Designing a minibinder against a Calditrichota response regulator

The target was a response regulator transcription factor from a Calditrichota bacterium, possibly a single domain of it: MNVLVLTDEKMLFGEVKDMMQLYKPFDMRVYGNHLDLLDSFSTLHPEMIILDIDMVNEQVFKLINVLKSLQKSLNILLIGSTDKISLISNAFAAGVNAYLVKPLSADNVCDFLVASLKLQKNNPSTL

The starting design was a 64-residue minibinder: MPIRRMYVLLGENDPALAREVIRELRPYIREAVRRGKRVRLTIRPSGPEAEKTEFEVTEEDLNQ

Folding the sequences together gives this model.
Amino acid sequence: MNVLVLTDEKMLFGEVKDMMQLYKPFDMRVYGNHLDLLDSFSTLHPEMIILDIDMVNEQVFKLINVLKSLQKSLNILLIGSTDKISLISNAFAAGVNAYLVKPLSADNVCDFLVASLKLQKNNPSTL
Amino acid sequence: MPIRRMYVLLGENDPALAREVIRELRPYIREAVRRGKRVRLTIRPSGPEAEKTEFEVTEEDLNQ
Repeated sequence: MNVLVLTDEKMLFGEVKDMMQLYKPFDMRVYGNHLDLLDSFSTLHPEMIILDIDMVNEQVFKLINVLKSLQKSLNILLIGSTDKISLISNAFAAGVNAYLVKPLSADNVCDFLVASLKLQKNNPSTL
Repeated sequence: MPIRRMYVLLGENDPALAREVIRELRPYIREAVRRGKRVRLTIRPSGPEAEKTEFEVTEEDLNQ
């Protein structure tokens, strides 16, 4: 399971990565710019991409279109602050699957990912 | 008939924000239903008393 994230929420997603270690195999890579994300996308073919709309604003729709043209069945999640909710209809019209409204906790994000990706905890008795 | 599933997580338990999300999504949902799609919208607040609000939107819901 590979997830790519475009965000400047480094502390939040660092904590998410740590908590998700309970659900191996799971790999999350966090990027601060869209070009690095696109380089990894061409190599990894991720199951999910998380885009922070506060970073890219309306350019997020161009990025979504590019990503979906390269991988039709891509699961795209947006995160953003409350002042971006006016874009939410455009996001779902562009084929986004979920929208998470900040402020978020690592618990919120992990619970969503576990449910959305149907992940199971690793057996602690075999650790 | 395919179902368009839409999921929204609110980081804070805020009913006014949930209503704003529904208001902003209504035009998209109406157009999708007009084109013959079934739409399922799930909005989940979070917090100590997180109450899950899930909607399946029908043509009847849009007419009210």

The site centred on a target strand, Ala98 to Val101, which paired with the binder's first strand through backbone hydrogen bonds from binder Tyr7, Leu9 and the following Gly11. On one side, a target helix presented Ile85, Ile88, Ser89, Phe92 and Ala93 to the binder's first helix and to binder Met6 and Val8. On the other lay a target helix bearing Asn108 and Phe112.

All structures and outcomes here were predicted by computation, and none was checked in the laboratory. Each mutant was built on the baseline, the best design so far, and compared with it. Changes were always in the binder, and the partners named for binder residues, all numbered 82 or higher, belong to the target.

1. G11P+R26E replaced a loop glycine whose backbone bonded to Val101 and a helix arginine with no lasting target contact. Predicted affinity was about the same, and the starting design remained the baseline. Pro11 lay against Val101, Lys102 and Pro103, but the backbone bond was gone, as was the contact of binder Glu12 with Pro103. Proline has no amide hydrogen to donate, so new packing may have offset a lost bond.

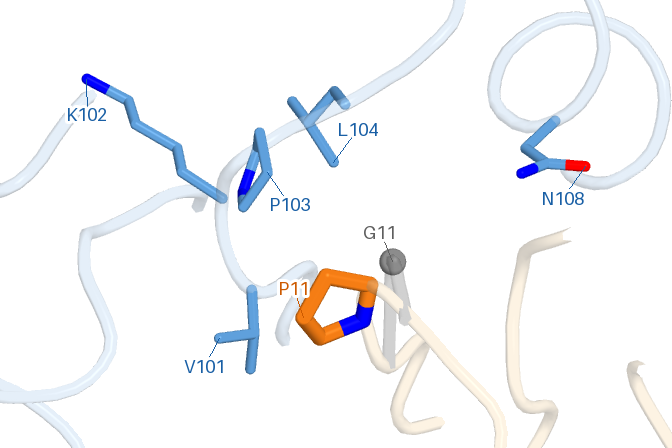
G11P is shown with the old residue in gray, the new in orange, and target residues, including Val101, Lys102 and Pro103, in blue. Here and below, any dashes link polar atoms that lie close in one sampled model; the text goes by what most predictions agree on, which may be fewer bonds.

2. L10M+Y28F altered Leu10, which rested on Val101, and Tyr28, which covered Ser89, Phe92 and Ala93. The mutant was a poorer predicted binder and was dropped. Phe28 kept the tyrosine's partners and added a backbone hydrogen bond to Ser89, whereas Met10 only grazed Val101. Looser packing by the flexible methionine was a plausible cause, though neither change was tried alone.

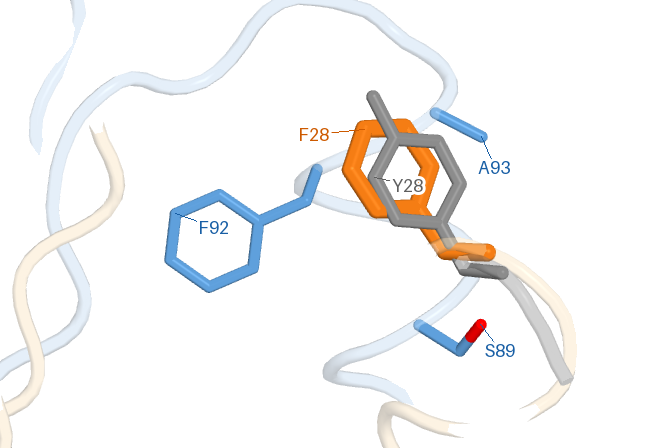
Y28F is shown beside target Ser89, Phe92 and Ala93.

3. V8H+L9A changed neighbours on the pairing strand: Val8 touched Ile88 and Phe92, while the Leu9 side chain touched Leu100 and Asn108. Predicted affinity decreased sharply, and the baseline stood. The mutant could not be placed reliably on the target. Adjacent strand residues point in opposite directions, so a polar histidine and a short alanine probably weakened hydrophobic packing on both faces of the sheet.

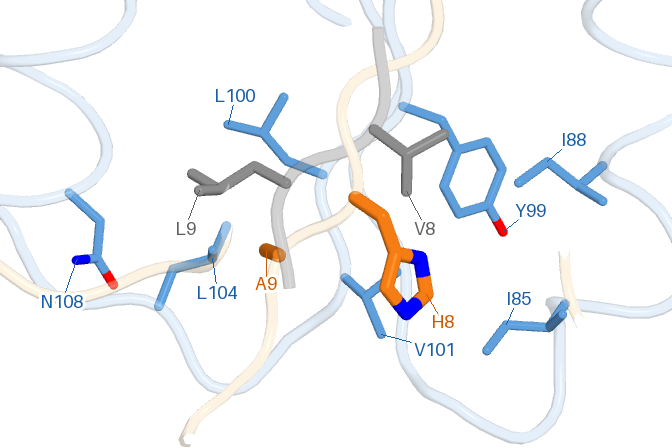
V8H+L9A is laid onto the earlier design's pose, near target Ile88, Tyr99, Leu100 and Asn108.

4. L9A+E24D+L25F shortened the leucine facing Leu100 and altered two helix residues, Glu24 against Ile85, Ser86 and Ser89, and Leu25 against Ile88 and Phe92. This was a far poorer predicted binder and was discarded. No dependable arrangement of the complex emerged. The recurrence of L9A suggested that the leucine's bulk mattered, although the helix changes could also have contributed.

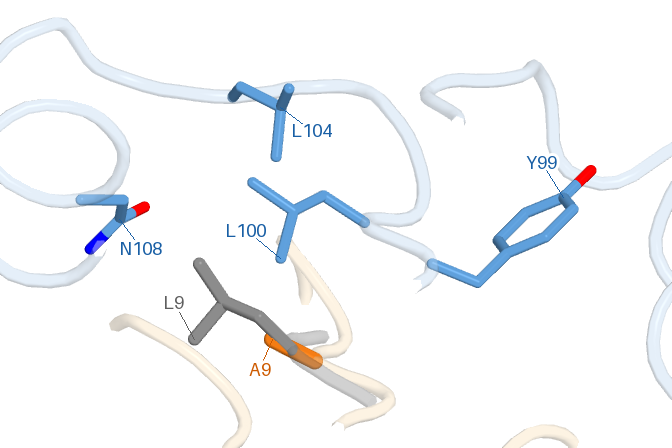
L9A is shown with target Tyr99, Leu100, Leu104 and Asn108.

5. L9S+L10F+V21S replaced side chains that lay on Leu100, Val101 and Ile85, respectively. A large decrease in predicted affinity left the baseline in place. The binding geometry was too uncertain to assign contacts. Small, polar serines would cover these hydrophobic target residues poorly, and the phenylalanine may have been an awkward fit beside Val101.

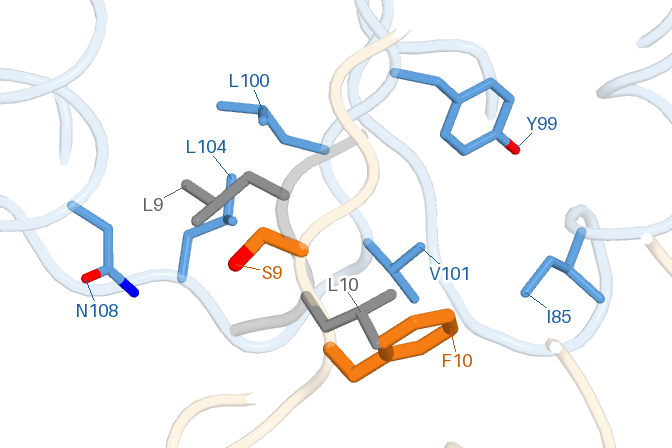
L9S and L10F appear near target Ile85, Tyr99, Leu100 and Val101.

6. G11Y+Y28L+S46L changed the glycine bonded to Val101, the tyrosine over Ser89, Phe92 and Ala93, and a loop serine hydrogen-bonded to Asn108. Predicted affinity fell steeply, and the changes were dropped. Tyr11 touched Pro103 and Asn108, Leu46 also touched Asn108, and Leu28 no longer reached Ser89. Both hydrogen bonds vanished and binder Leu9 lost Asn108, suggesting that crowding around this polar residue was a poor exchange.

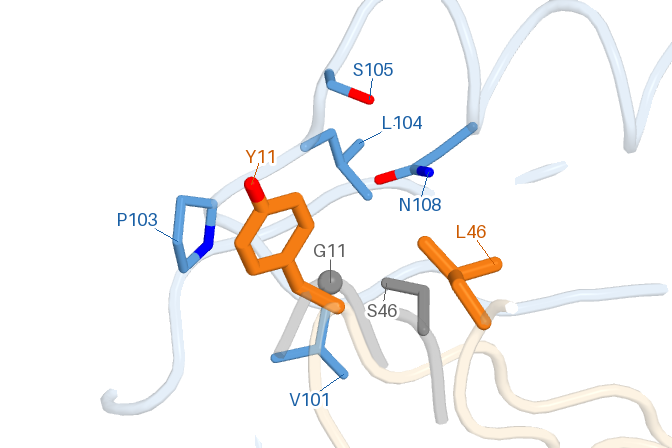
G11Y and S46L are shown with target Val101, Pro103 and Asn108.

7. Y7K+L10Y+Y28R involved Tyr7, whose ring lay on Ala98 and Phe112, along with Leu10 on Val101 and Tyr28 beside Phe92. The result was a much poorer predicted binder, which was set aside. Its position on the target was unresolved. Two aromatic rings on largely nonpolar patches had become positive charges, which are costly to bury and probably contributed to the loss.

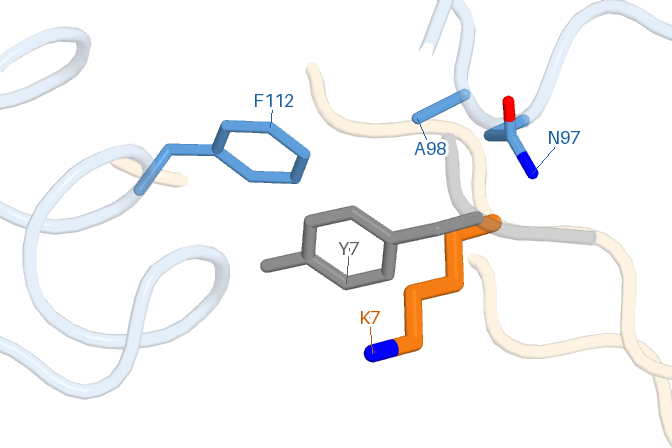
Y7K is shown next to target Asn97, Ala98 and Phe112.

8. V8A+E24R+L25K altered Val8 and Leu25, which shared Ile88 and Phe92, and Glu24, which leaned on Ile85 and Ser86. Predicted affinity decreased greatly, so the baseline was retained. No trustworthy model of the complex was obtained. Trimming one hydrophobic side chain and making its neighbour charged likely spoiled the cover over the target helix.

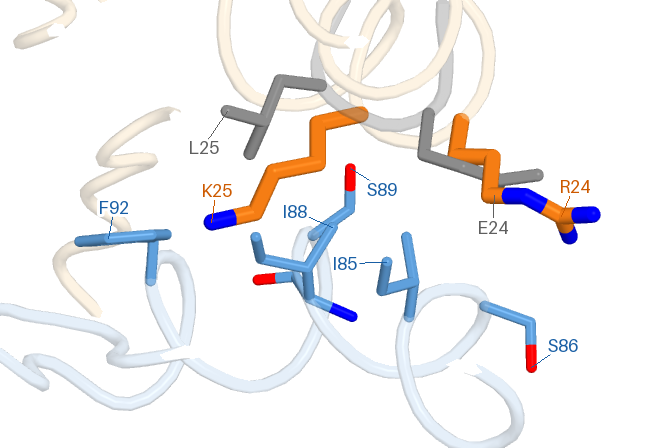
E24R and L25K are laid onto the earlier design's pose, beside target Ile85, Ile88, Ser89 and Phe92.

9. E12I+L17Y+V21I changed Glu12, next to Pro103, and two helix residues, Leu17 on Thr82 and Ile85, and Val21 on Ile85. The mutant was a far poorer predicted binder and was not kept. Its contacts could not be established. Both helix changes added bulk around Ile85, so overcrowding was one possible explanation.

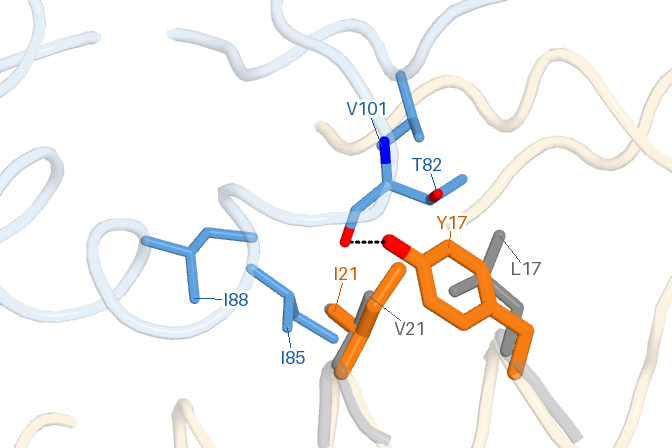
L17Y and V21I appear with target Thr82, Ile85, Ile88 and Val101.

10. Y7A+V8A+Y28F replaced Tyr7 on Ala98 and Phe112, Val8 on Ile88 and Phe92, and Tyr28 on the target helix. There was a large drop in predicted affinity, and the starting design stayed as the baseline. No clear binding mode remained. Position 28 lost only a hydroxyl, so the alanines, which removed much of the strand's packing surface, were the likelier cause.

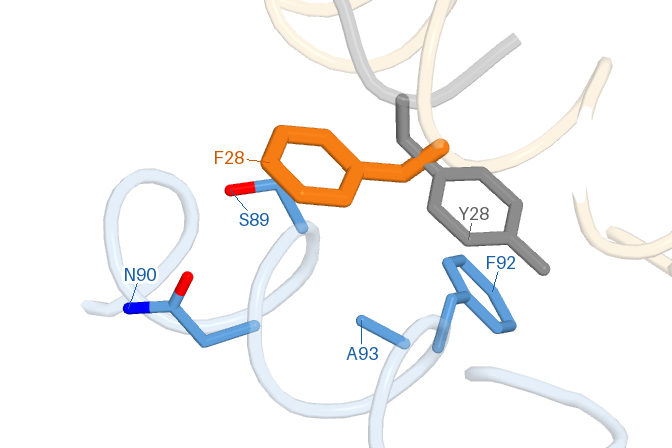
Y28F is shown with target Ser89, Asn90, Phe92 and Ala93.

11. F55L+V57Y changed two residues on the binder's third strand, neither in regular contact with the target. Predicted affinity increased, and this mutant became the baseline. The new side chains did not engage the target either, although binder Arg4 gained a hydrogen bond to Asn97. The contacts offered little explanation; an indirect effect through the binder's own fold was possible.

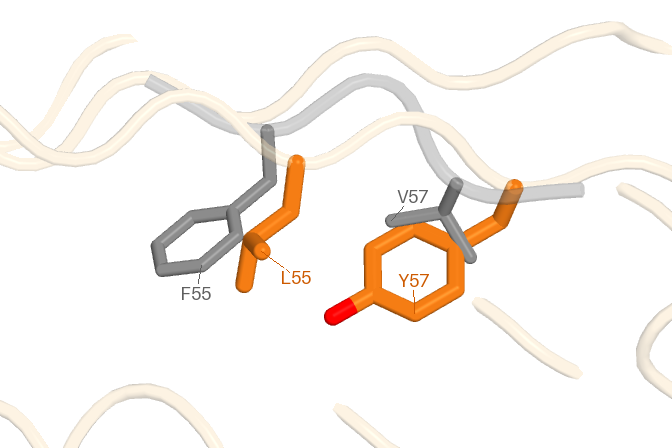
F55L+V57Y is shown with no target residue near enough to draw.

12. G11P+Y28F revisited the glycine bonded to Val101 and the tyrosine on Ser89, Phe92 and Ala93. It was a poorer predicted binder than the new baseline and was dropped. Pro11 again met Val101 through Pro103 without the backbone bond, and Phe28 kept the ring's partners. Elsewhere, binder Arg4 lost Asn97, Leu9 lost Asn108 and Glu12 lost Pro103, and these losses may together have outweighed the new packing.

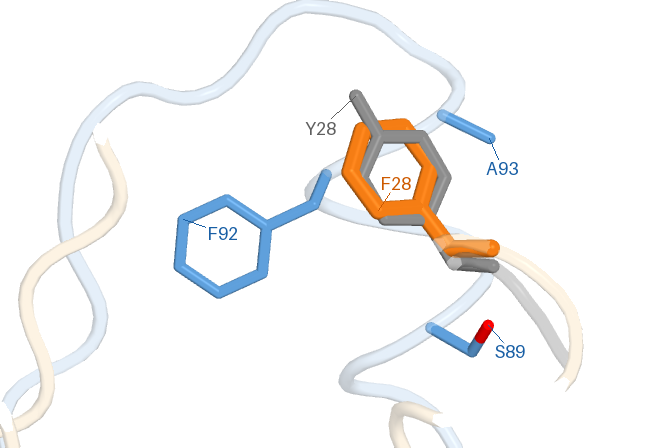
Y28F appears against target Ser89, Phe92 and Ala93.

13. R4L+Y28P replaced Arg4, which hydrogen-bonded to Asn97 and the backbone of Phe92 and Val96, and removed the Tyr28 ring from the target helix. Predicted affinity hardly moved, and the baseline was unchanged. Leu4 made no lasting contact and Pro28 touched only Ser89, while binder Val21 and Glu24 gained Ile88. The helix may have resettled in compensation; neither original side chain appeared indispensable.

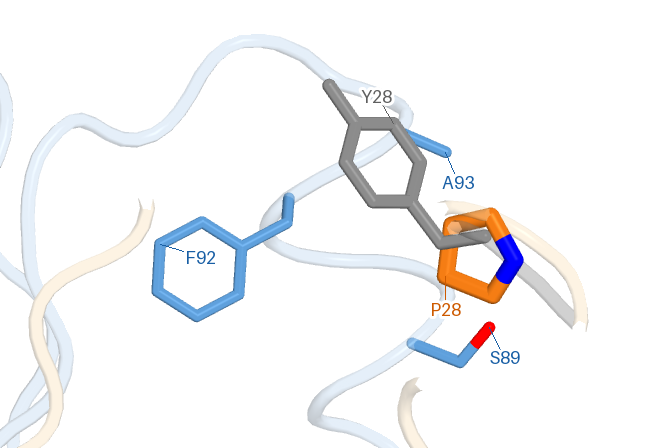
Y28P is shown near target Ser89, Phe92 and Ala93.

14. Y7G+L10K changed the tyrosine on Ala98 and Phe112 and the leucine on Val101. Predicted affinity decreased severely, and neither change was kept. The model gave no reliable placement. Glycine offers no side chain and tends to destabilize strands, while lysine brought charge to a nonpolar contact, so either could have undermined the pairing.

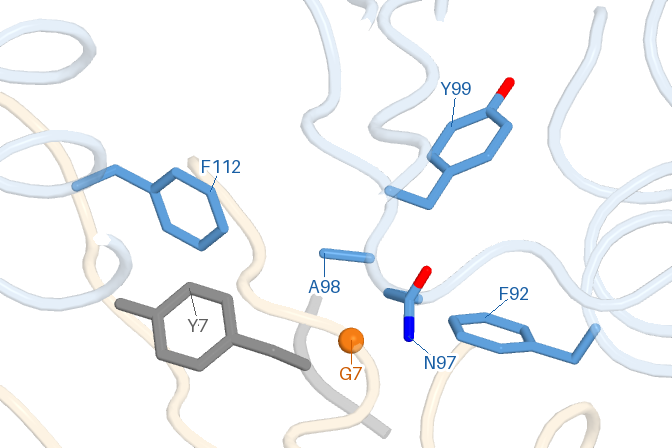
Y7G is shown among target Asn97, Ala98, Tyr99 and Phe112.

15. P27A+Y28W altered Pro27, which only brushed Ser89, and Tyr28 on Ser89, Phe92 and Ala93. This much poorer predicted binder was discarded. Ala27 had no stable partner, Trp28 kept Phe92 and Ala93 but missed Ser89, and hydrogen bonds from binder Glu24 to Ser89 and Arg4 to Asn97 disappeared. The larger ring or the removal of proline may have shifted the helix, though similar bonds were lost in mutant 13 without penalty.

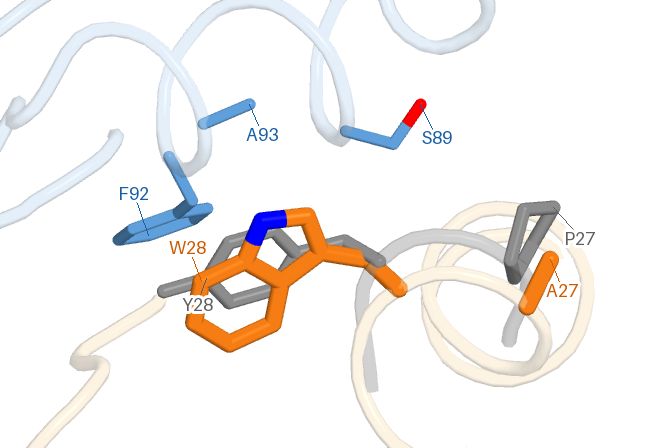
P27A+Y28W is shown beside target Ser89, Phe92 and Ala93.

16. M6I+R44F changed Met6, which lay on Phe92, and Arg44, a second-strand residue with no consistent target partner. The mutant was a better predicted binder and became the baseline. Ile6 stayed on Phe92, while Phe44 reached Phe112 and Ala115. Binder Tyr7 added Ser116 and Leu9 added Val109 and Phe112, although Val8 lost Ile88 and Leu10 lost Val101. A larger hydrophobic cluster around Phe112 was a likely reason, and isoleucine's preference for strands may also have helped.

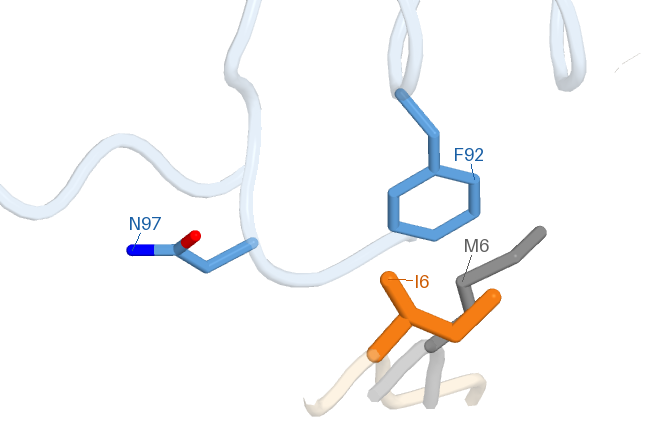
M6I is shown with target Phe92 and Asn97.

17. Y28F+E31R changed Tyr28, which covered Ser89, Phe92 and Ala93 and now had a backbone hydrogen bond to Ser89, and Glu31, a helix residue outside the interface. Predicted affinity was essentially unchanged, so the baseline stood. Phe28 reproduced the tyrosine's contacts and Arg31 found no partner, suggesting that the hydroxyl contributed little here.

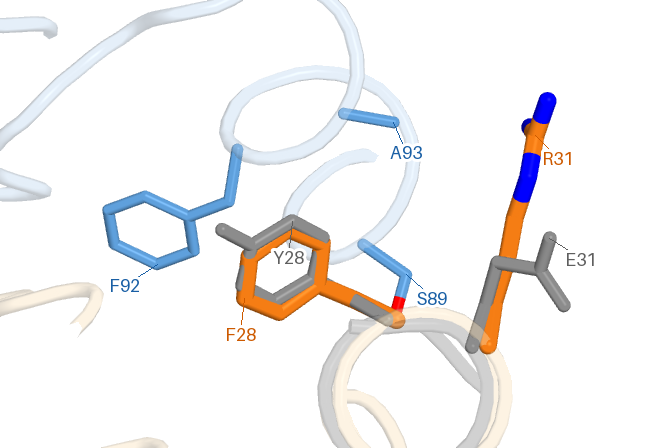
Y28F+E31R appears with target Ser89, Phe92 and Ala93.

18. G11P+P45L+A50L replaced the glycine bonded to Val101 and two residues without steady target partners, second-strand Pro45 and loop Ala50. Predicted affinity increased, and all three changes were kept. Pro11 lay on Val101, Lys102 and Pro103, Leu45 remained off the target, and Leu50 reached Asp111 and Phe112. Binder Leu10 also regained Val101. Since earlier mutants carrying G11P had brought no gain, the added cover on Phe112 was a plausible contributor, but no change was isolated.

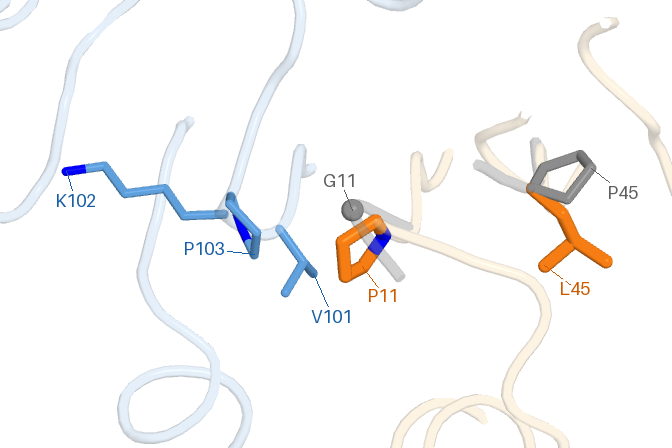
G11P and P45L are shown with target Val101, Lys102 and Pro103.

Mutant 18 was the best design overall and a far better predicted binder than the start, with a confidently modelled interface. It carried M6I+G11P+R44F+P45L+A50L+F55L+V57Y.

Its sequence was: MPIRRIYVLLPENDPALAREVIRELRPYIREAVRRGKRVRLTIFLSGPELEKTELEYTEEDLNQ

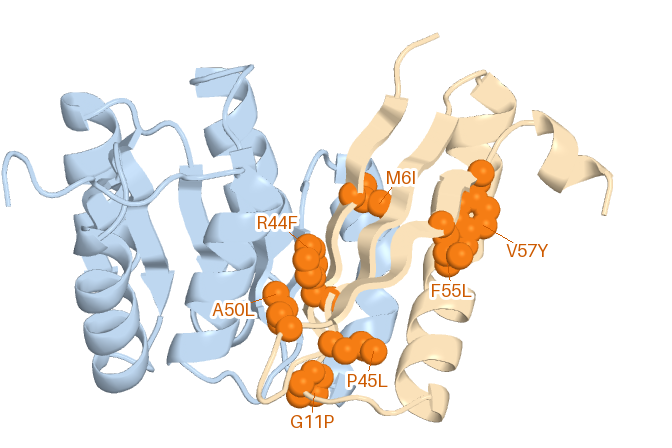
The whole final complex is shown with the target in pale blue, the binder in pale orange, and side chains that differ from the start as orange spheres.

The predictions favored a binder strand paired with target Asn97 to Val101 and hydrophobic on both faces: aromatic Tyr7 and aliphatic Leu9 toward Phe112, Ile6 and Val8 toward Phe92, and Leu10 on Val101. Every mutant that put a small, polar or charged residue at position 7, 8 or 9 lost much predicted affinity, though always alongside other changes. On the binder helix, the favored designs kept medium-sized aliphatic Val21 and Leu25 against Ile85, Ile88 and Phe92.

Around this core, the predictions favored more hydrophobic cover for target Phe112, supplied by Phe44 and Leu50, with Leu55 and Tyr57 retained away from the interface. Position 11 accommodated glycine or proline, and position 28 tolerated phenylalanine or even proline in some combinations, though nothing improved on tyrosine. The combinations to avoid were those that stripped the pairing strand, put charge on the nonpolar patches, added bulk around target Ile85 or Asn108, or paired alanine at binder position 27 with tryptophan at 28.